The target is (2E)-enoyl-[ACP] glycyltransferase from Gordonia.

Target sequence: MSGAMPADADLLDRAMSPYVGKGAVLLHSIQVALTDDTLTADGEFRIGESCYIDDTGHFNAVEFVISYNQLMYAALAHVVRDDLHPAFADWSLDDYWSRQLPNVFITRLDSRYRRPLNPRAYRGRFTVADFTYRNRSQPVLGFTSHIEFVDELGGHAYGDVDIALTDPIGFHSMQED

Starting binder sequence: SILETIKELIPQALEAAKKKPMAMPVGEYAGTTIKVFAIKDESGDTKIKIKLKDEQGNKQSMDIYIKAEN

In silico complex, binder last:
Amino acid sequence: MSGAMPADADLLDRAMSPYVGKGAVLLHSIQVALTDDTLTADGEFRIGESCYIDDTGHFNAVEFVISYNQLMYAALAHVVRDDLHPAFADWSLDDYWSRQLPNVFITRLDSRYRRPLNPRAYRGRFTVADFTYRNRSQPVLGFTSHIEFVDELGGHAYGDVDIALTDPIGFHSMQED
Amino acid sequence: SILETIKELIPQALEAAKKKPMAMPVGEYAGTTIKVFAIKDESGDTKIKIKLKDEQGNKQSMDIYIKAEN
């Protein structure tokens, strides 16, 4: 490993690269912070045209999941680049890039759509309080995350998403599973 | 010096590793950010992982192993 780590814009571009050729990039900026041992990622989003169906005119469950995945993917890249959690301390960015698509599984998704969001301009906040390492039949690094989407006019959707990272790098933390 | 900063952070990392959620001590010397993690492996040994990041974003890391005392 040599040279400087990628800048924020390059990191975001790389994390979004799987979506570019499909016209599906929704996330356009991200800020990641560790506050009171909670990992927080704040993103700005916009949807131009739907990437999979004629325009419905509203933010629906498909956009919820695409937005969540993009923010989560980009947030995890920041965790690895900036050493934001012990669970990723042995990871390189190359370890993450090779796992971003094949090794990141949603195992549970719960979403609620309280008020219609403006799909042309909304923000998201992704939070994770803890990561759990399990090695039963295979090693898995799991977490539960909370996601909030809001706009300027009181639009609001939110949810909880469980993630399993397969084939993780490293070993157990001192914290119990 | 960077070495002196590392020496100060290691005891903090060992205490932080006993807590939930785990705290992560951070130091700085001459524009270099220093993070120290204490992680217990499957054999019960403690690995101290030291991460350095300079103002240009270049990272270096080193590991120190401490045998478990039980």
């Amino acid at each position: 490993m040599s040279g400087a780590m990628p800048a924020d814009a390059d990191l975001l571009d790389r994390a979004m690269s799987p979506y570019v050729g499909k016209g599906a990039v929704l996330l356009h900026s991200i800020q990641v912070a560790l506050t009171d041992d909670t990992l927080t990622a704040d993103g700005e989003f916009r949807i131009g045209e739907s990437c999979y169906i004629d325009d419905t005119g509203h933010f629906n469950a498909v956009e919820f999941v695409i937005s969540y995945n993009q923010l989560m993917y980009a947030a995890l890249a920041h965790v690895v680049r900036d050493d934001l959690h012990p669970a990723f301390a042995d990871w390189s960015l190359d370890d993450y890039w090779s796992r971003q698509l094949p090794n990141v599984f949603i195992t549970r998704l719960d979403s609620r759509y309280r008020r219609p969001l403006n799909p042309r301009a909304y923000r998201g906040r992704f939070t994770v309080a803890d990561f759990t390492y399990r090695n039963r039949s295979q090693p898995v690094l799991g977490f539960t995350s909370h996601i909030e989407f809001v706009d300027e006019l009181g639009g609001h959707a939110y949810g909880d998403v469980d993630i399993a990272l397969t084939d993780p790098i490293g070993f157990h933390s001192m914290q119990e599973d | 010096s960077i070495l002196e900063t590392i020496k100060e952070l290691i005891p903090q990392a060992l205490e932080a590793a006993k807590k939930k959620p785990m705290a992560m001590p951070v130091g700085e010397y001459a524009g270099t950010t220093i993070k120290v993690f204490a992680i217990k492996d499957e054999s019960g040994d403690t690995k101290i992982k030291i991460k350095l990041k300079d103002e240009q974003g270049n990272k270096q890391s080193m590991d120190i192993y401490i045998k478990a005392e039980n």

All structures and outcomes described here are a structural model's predictions, unverified by measurement.

## Mutant 1: positions 23 and 57

Q: What happens when the starting binder takes two edits, alanine 23 to isoleucine in its first strand and glycine 57 to threonine in its fourth?

A: The predicted effect is negative. Both edits add bulkier, branched side chains, but the model cannot place either this mutant or the starting binder reliably on the target, so contacts offer no explanation.

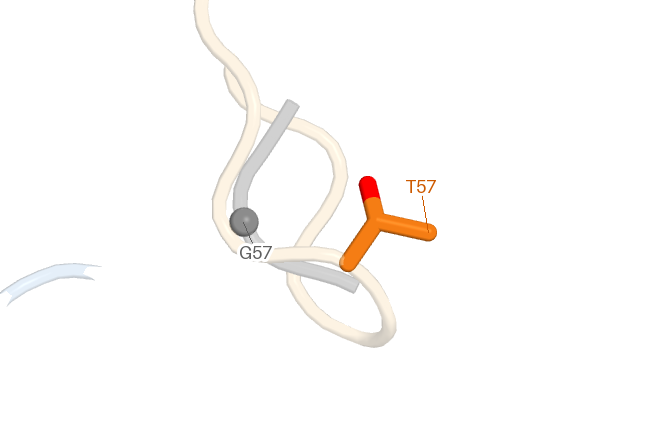
Glycine 57 to threonine, with the old binder overlaid on the new pose and no target residue near enough to draw; close-ups show old side chains in gray, new ones in orange and target residues in blue. Each close-up shows one of several predicted models, with close polar atoms joined by dashes; the discussion ignores those that don't recur across predictions.

## Mutant 2: position 51

Q: How does lysine 51 to tyrosine, in the binder's third strand, compare with the starting design?

A: It underperforms in silico. An aromatic ring replaces a flexible, positively charged side chain. The binding pose stays uncertain, so no particular contact can be blamed.

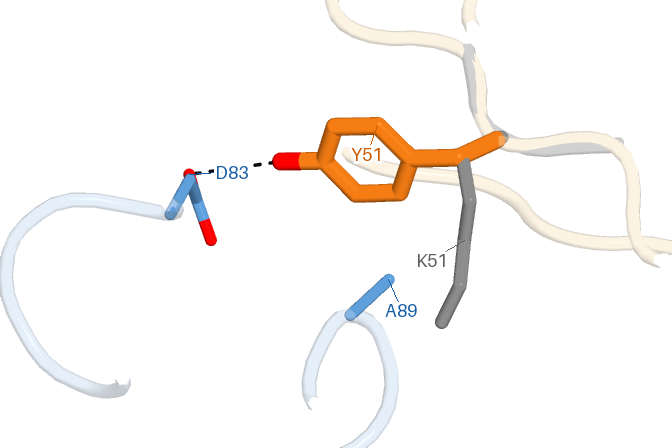
Lysine 51 to tyrosine near target Asp83 and Ala89, with the old binder overlaid on the new pose.

## Mutant 3: positions 51 and 57

Q: What about lysine 51 to tryptophan, together with glycine 57 to threonine?

A: This mutant is predicted to bind more weakly than the start. It also trades the charge at 51 for a ring, but there is no dependable pose, and the two edits cannot be judged separately.

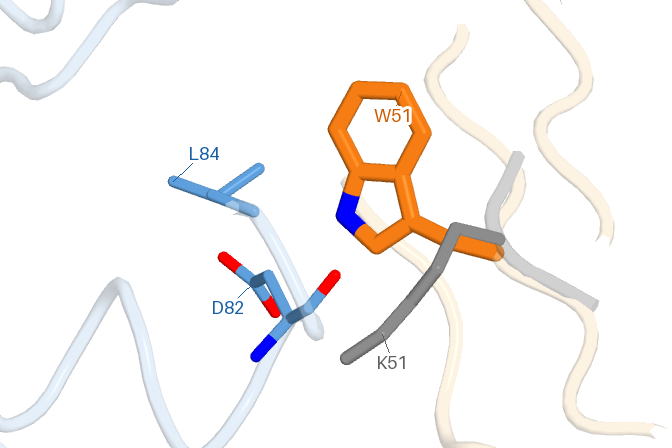
Lysine 51 to tryptophan near target Asp82 and Leu84, with the old binder overlaid on the new pose.

## Mutant 4: positions 47 and 49

Q: What comes of lysine 47 to arginine and lysine 49 to glutamate, both in the binder's third strand?

A: The pair is expected to reduce affinity. The first edit keeps a positive charge and the second reverses one, which could be unfavorable near acidic target residues. With the pose unresolved, that is conjecture.

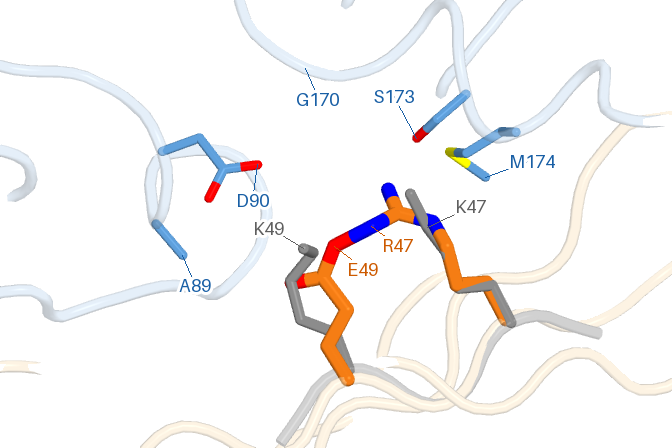
Lysine 47 to arginine and lysine 49 to glutamate near target Ala89, Asp90 and Met174, with the old binder overlaid on the new pose.

## Mutant 5: positions 24 and 51

Q: How does the binder fare with methionine 24 to leucine, in the first strand, and lysine 51 to glutamate?

A: By the model, it is less likely to bind. Position 24 stays hydrophobic while 51 turns negative. No reliable placement emerges to show which edit matters.

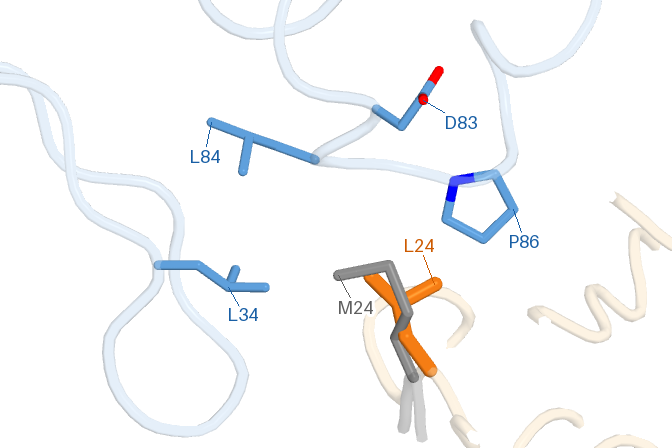
Methionine 24 to leucine, with target Leu34, Asp83, Leu84 and Pro86.

## Mutant 6: positions 21 and 45

Q: What follows from proline 21 to serine, in a binder loop, and aspartate 45 to asparagine, in the third strand?

A: The predicted effect is about neutral. The binder's Ser21 forms a hydrogen bond with target Asp37, which proline's side chain cannot do, while Asn45 finds no lasting partner. The new bond brings no clear gain, and the start remains the best design so far.

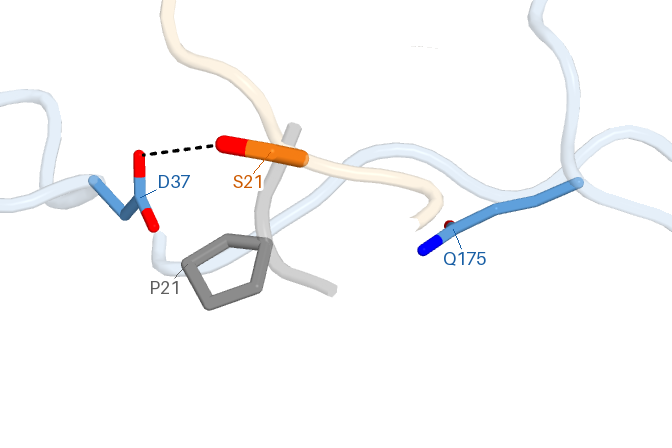
Proline 21 to serine, with target Asp37 and Gln175.

## Mutant 7: positions 57 and 59

Q: What is the effect of glycine 57 to alanine and lysine 59 to histidine, both in the binder's fourth strand?

A: Predicted binding is essentially unchanged. Alanine adds a methyl group, and histidine is shorter than lysine and mostly uncharged. The model still cannot settle on a pose.

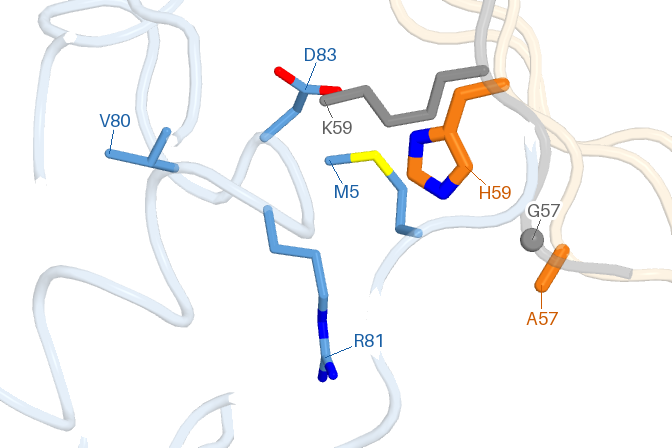
Glycine 57 to alanine and lysine 59 to histidine, with target Met5, Val80, Arg81 and Asp83.

## Mutant 8: positions 20 and 51

Q: How do lysine 20 to proline, in a binder loop, and lysine 51 to arginine play out?

A: The mutant underperforms the start in silico, again without a trustworthy pose. Every mutant replacing Lys51 has now fared worse, even this one, which keeps the charge there. Here, though, the stiff, uncharged proline could be responsible.

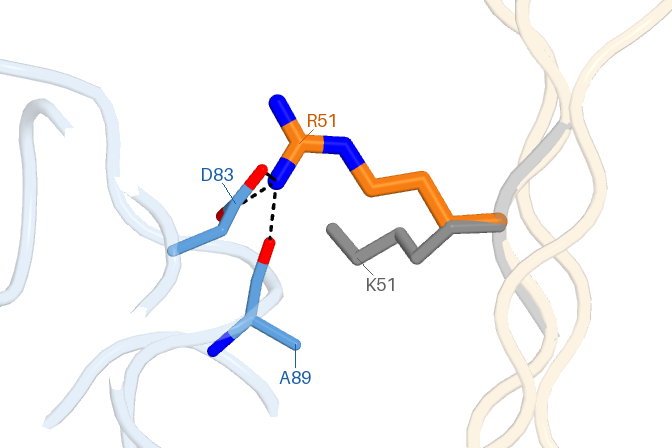
Lysine 51 to arginine near target Asp83 and Ala89, with the old binder overlaid on the new pose.

## Mutant 9: positions 41 and 59

Q: What happens with aspartate 41 to asparagine, in the binder's second strand, and lysine 59 to arginine?

A: The mutant is predicted to bind far more tightly, and both edits are carried forward in the best design so far. Where the pose was uncertain, the binder's Asn41 now rests against Phe171 in a target helix. Its Arg59 forms a salt bridge with Asp83 in a target loop and a hydrogen bond to the target's Arg81 backbone.

Arginine's broad charged tip suits such shared bonding, and a neutral amide may sit beside an aromatic ring more easily than a carboxylate does. Since the edits came together, neither can take the credit alone.

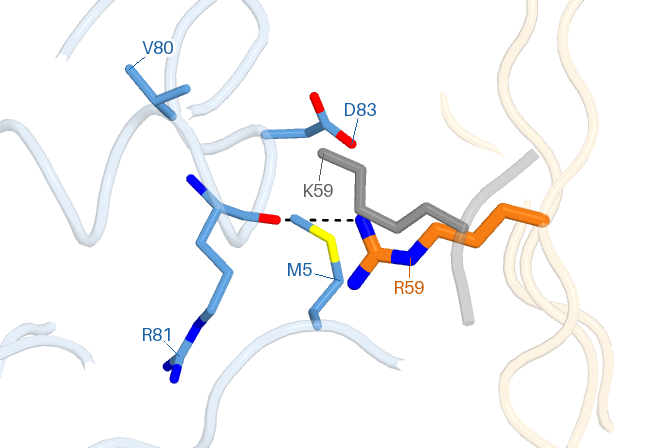
Lysine 59 to arginine, with target Met5, Val80, Arg81 and Asp83.

## Mutant 10: position 45

Q: Starting from mutant 9, what does aspartate 45 to asparagine do alone?

A: Its predicted effect is negative, so Asp45 stays. Either side chain lies against target Phe171. Elsewhere, binder Met22 moves from the target's Pro86 and Ala87 to its Asp37, His85 and Phe131. This suggests a shift in how the binder sits, but the local contacts do not explain the loss.

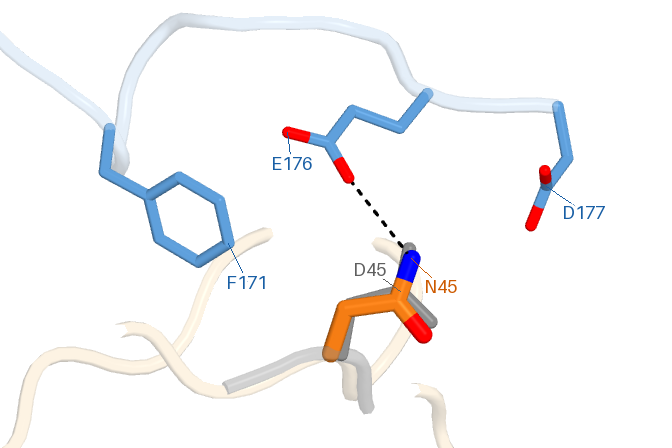
Aspartate 45 to asparagine, with target Phe171, Glu176 and Asp177.

## Mutant 11: positions 25 and 41

Q: How does mutant 9 respond to proline 25 to methionine, in the first strand, and asparagine 41 to lysine?

A: The pair is expected to enhance affinity, and this becomes the best design so far. Neither proline nor methionine at 25 touches the target consistently. The binder's longer Lys41 meets target Met174 instead of Phe171, and its Lys20 gains a salt bridge with target Asp130.

Meanwhile, binder Asp45 and Lys47 lose contact with target Phe171, and binder Ile39 with target His172. With gains and losses mixed, this comparison cannot say which edit helps.

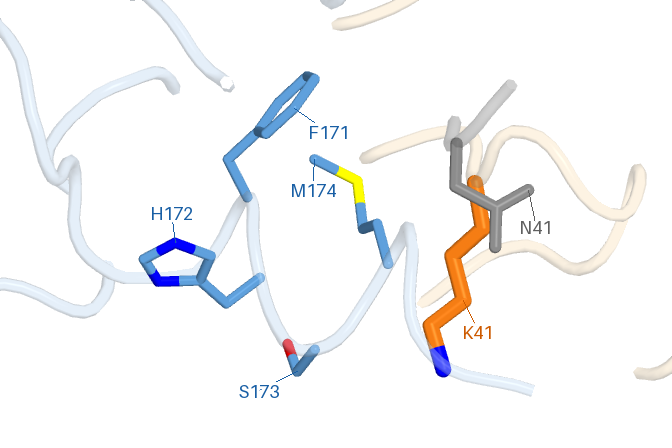
Asparagine 41 to lysine, with target Phe171, His172, Ser173 and Met174.

## Mutant 12: position 41

Q: What if Met25 is kept and the other edit is reversed, lysine 41 to asparagine?

A: This outperforms mutant 11 in silico and becomes the best design so far. The binder's Asn41 leaves target Met174 for Phe171, and its Asp45, Lys47 and Tyr65 also close around that ring. The compact amide probably lets this cluster form where lysine does not.

This mutant differs from mutant 9 only by Met25, so that edit evidently helps. Lacking a steady target contact, it may act through the binder's own strand, since methionine can donate a backbone hydrogen bond and proline cannot.

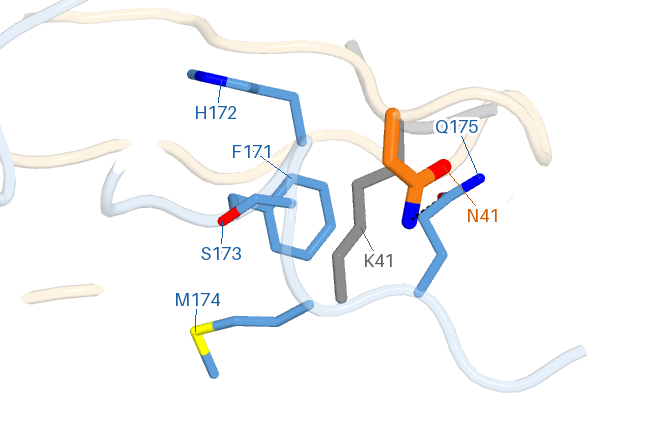
Lysine 41 to asparagine, with target Phe171, His172, Ser173, Met174 and Gln175.

## Mutant 13: positions 37 and 49

Q: In mutant 12, what comes of phenylalanine 37 to valine, in the second strand, and lysine 49 to leucine?

A: The binder is predicted to bind much more weakly. Its Phe37 covered Asp83, Pro86 and Ala89 in a target loop, whereas the smaller valine no longer reaches Asp83. Leu49 still touches target Ala89 but lacks lysine's contact and salt bridge with Asp90. Binder Glu42 also parts from target Tyr133.

Reduced coverage and lost charge pairing could both contribute. Binder Asp63 no longer sits near the like-charged target Asp90, but any relief is evidently too little.

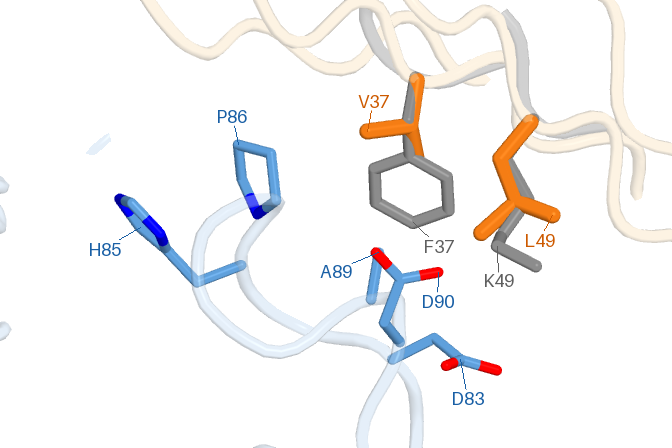
Phenylalanine 37 to valine and lysine 49 to leucine, with target Asp83, Pro86, Ala89 and Asp90.

## Mutant 14: positions 37 and 41

Q: How does mutant 12 fare with phenylalanine 37 to tyrosine and asparagine 41 to arginine?

A: The predicted effect is strongly negative. The binder's Tyr37 keeps target Pro86 and Ala89, and exchanges packing against Asp83 for a hydrogen bond to its backbone. Its Arg41 only grazes the target from Gly170 to Met174. Binder Asp45 and Lys47 lose target Phe171, and binder Met24 loses target Leu84.

New contacts, from binder Met22 to target Phe171 and binder Glu42 to target Ser173, do not compensate. As with lysine, a long side chain at 41 may disturb the cluster, though tyrosine could share the blame.

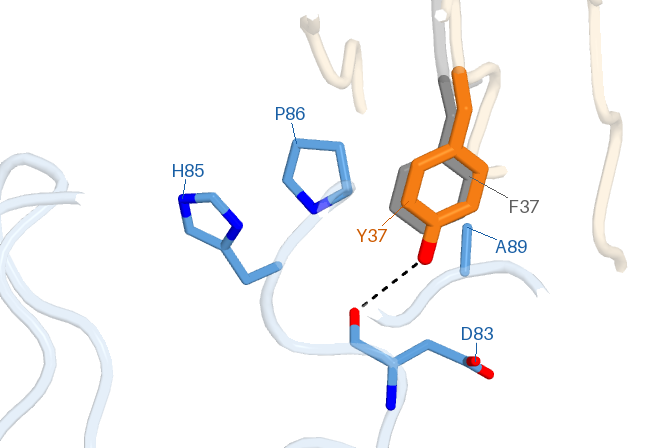
Phenylalanine 37 to tyrosine, with target Asp83, His85, Pro86 and Ala89.

## Mutant 15: positions 41 and 45

Q: What do asparagine 41 to histidine and aspartate 45 to arginine do to mutant 12?

A: They make the binder less likely to bind, by the model. Both original residues lay against target Phe171. Now His41 merely brushes target Ser173 and Met174, and Arg45 has no stable contact. Binder Lys47 and Tyr65 lose Phe171 too, and binder Glu42 loses target Tyr133.

The edit at 45 removes a negative charge near target Asp177, but the lost packing probably outweighs that relief.

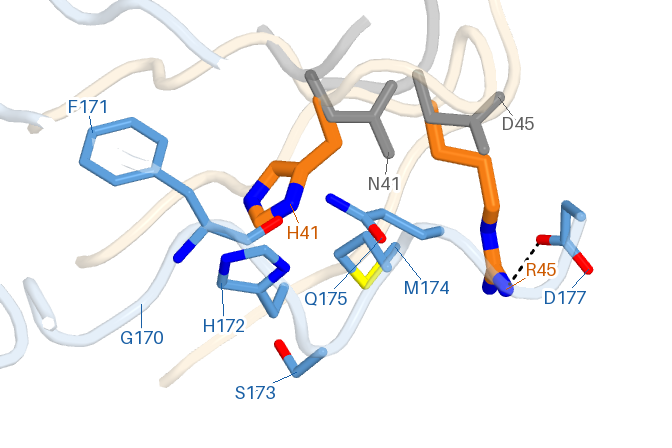
Asparagine 41 to histidine and aspartate 45 to arginine, with target Phe171, Ser173, Met174 and Asp177.

## What the predictions favor

The best design overall is mutant 12, which carries proline 25 to methionine, aspartate 41 to asparagine and lysine 59 to arginine. It has a confidently modelled interface and is predicted to bind far more tightly than the start.

Final binder sequence: SILETIKELIPQALEAAKKKPMAMMVGEYAGTTIKVFAIKNESGDTKIKIKLKDEQGNRQSMDIYIKAEN

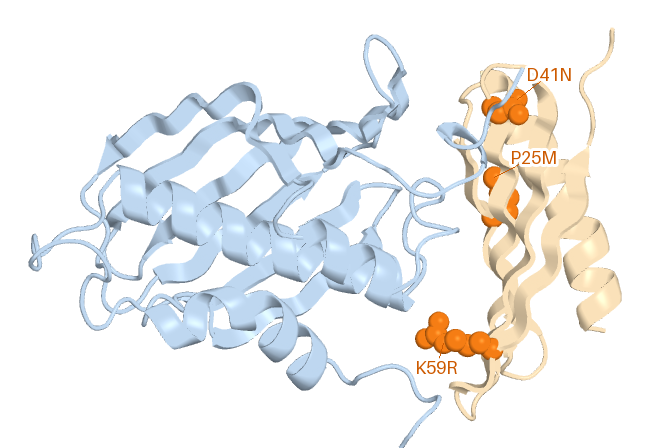
The final complex, with the target in pale blue, the binder in pale orange and side chains that differ from the start as orange spheres.

The predictions favor positive side chains facing the target's acidic loop residues. Binder Arg59 and Lys51 pair with Asp83, Lys47 and Lys49 with Asp90, and Lys20 with Asp130. Binder Lys35, Lys51 and Arg59 also hydrogen-bond to the target backbone.

They also favor hydrophobic cover for the target loop from Asp83 to Ala89, supplied by binder Phe37, Met22 and Met24. Target Phe171 is best surrounded by binder Ile39, Asn41, Asp45, Lys47 and Tyr65, with a compact, neutral amide at 41. Away from direct contact, methionine is preferred to proline at 25.

The predictions argue against bulkier side chains at binder position 41 and against replacing Asp45, Lys51, Phe37 or Lys49, although the last two were only changed alongside other edits. They give no support to sacrificing the packing around target Phe171 for an extra hydrogen bond or relief from a like charge.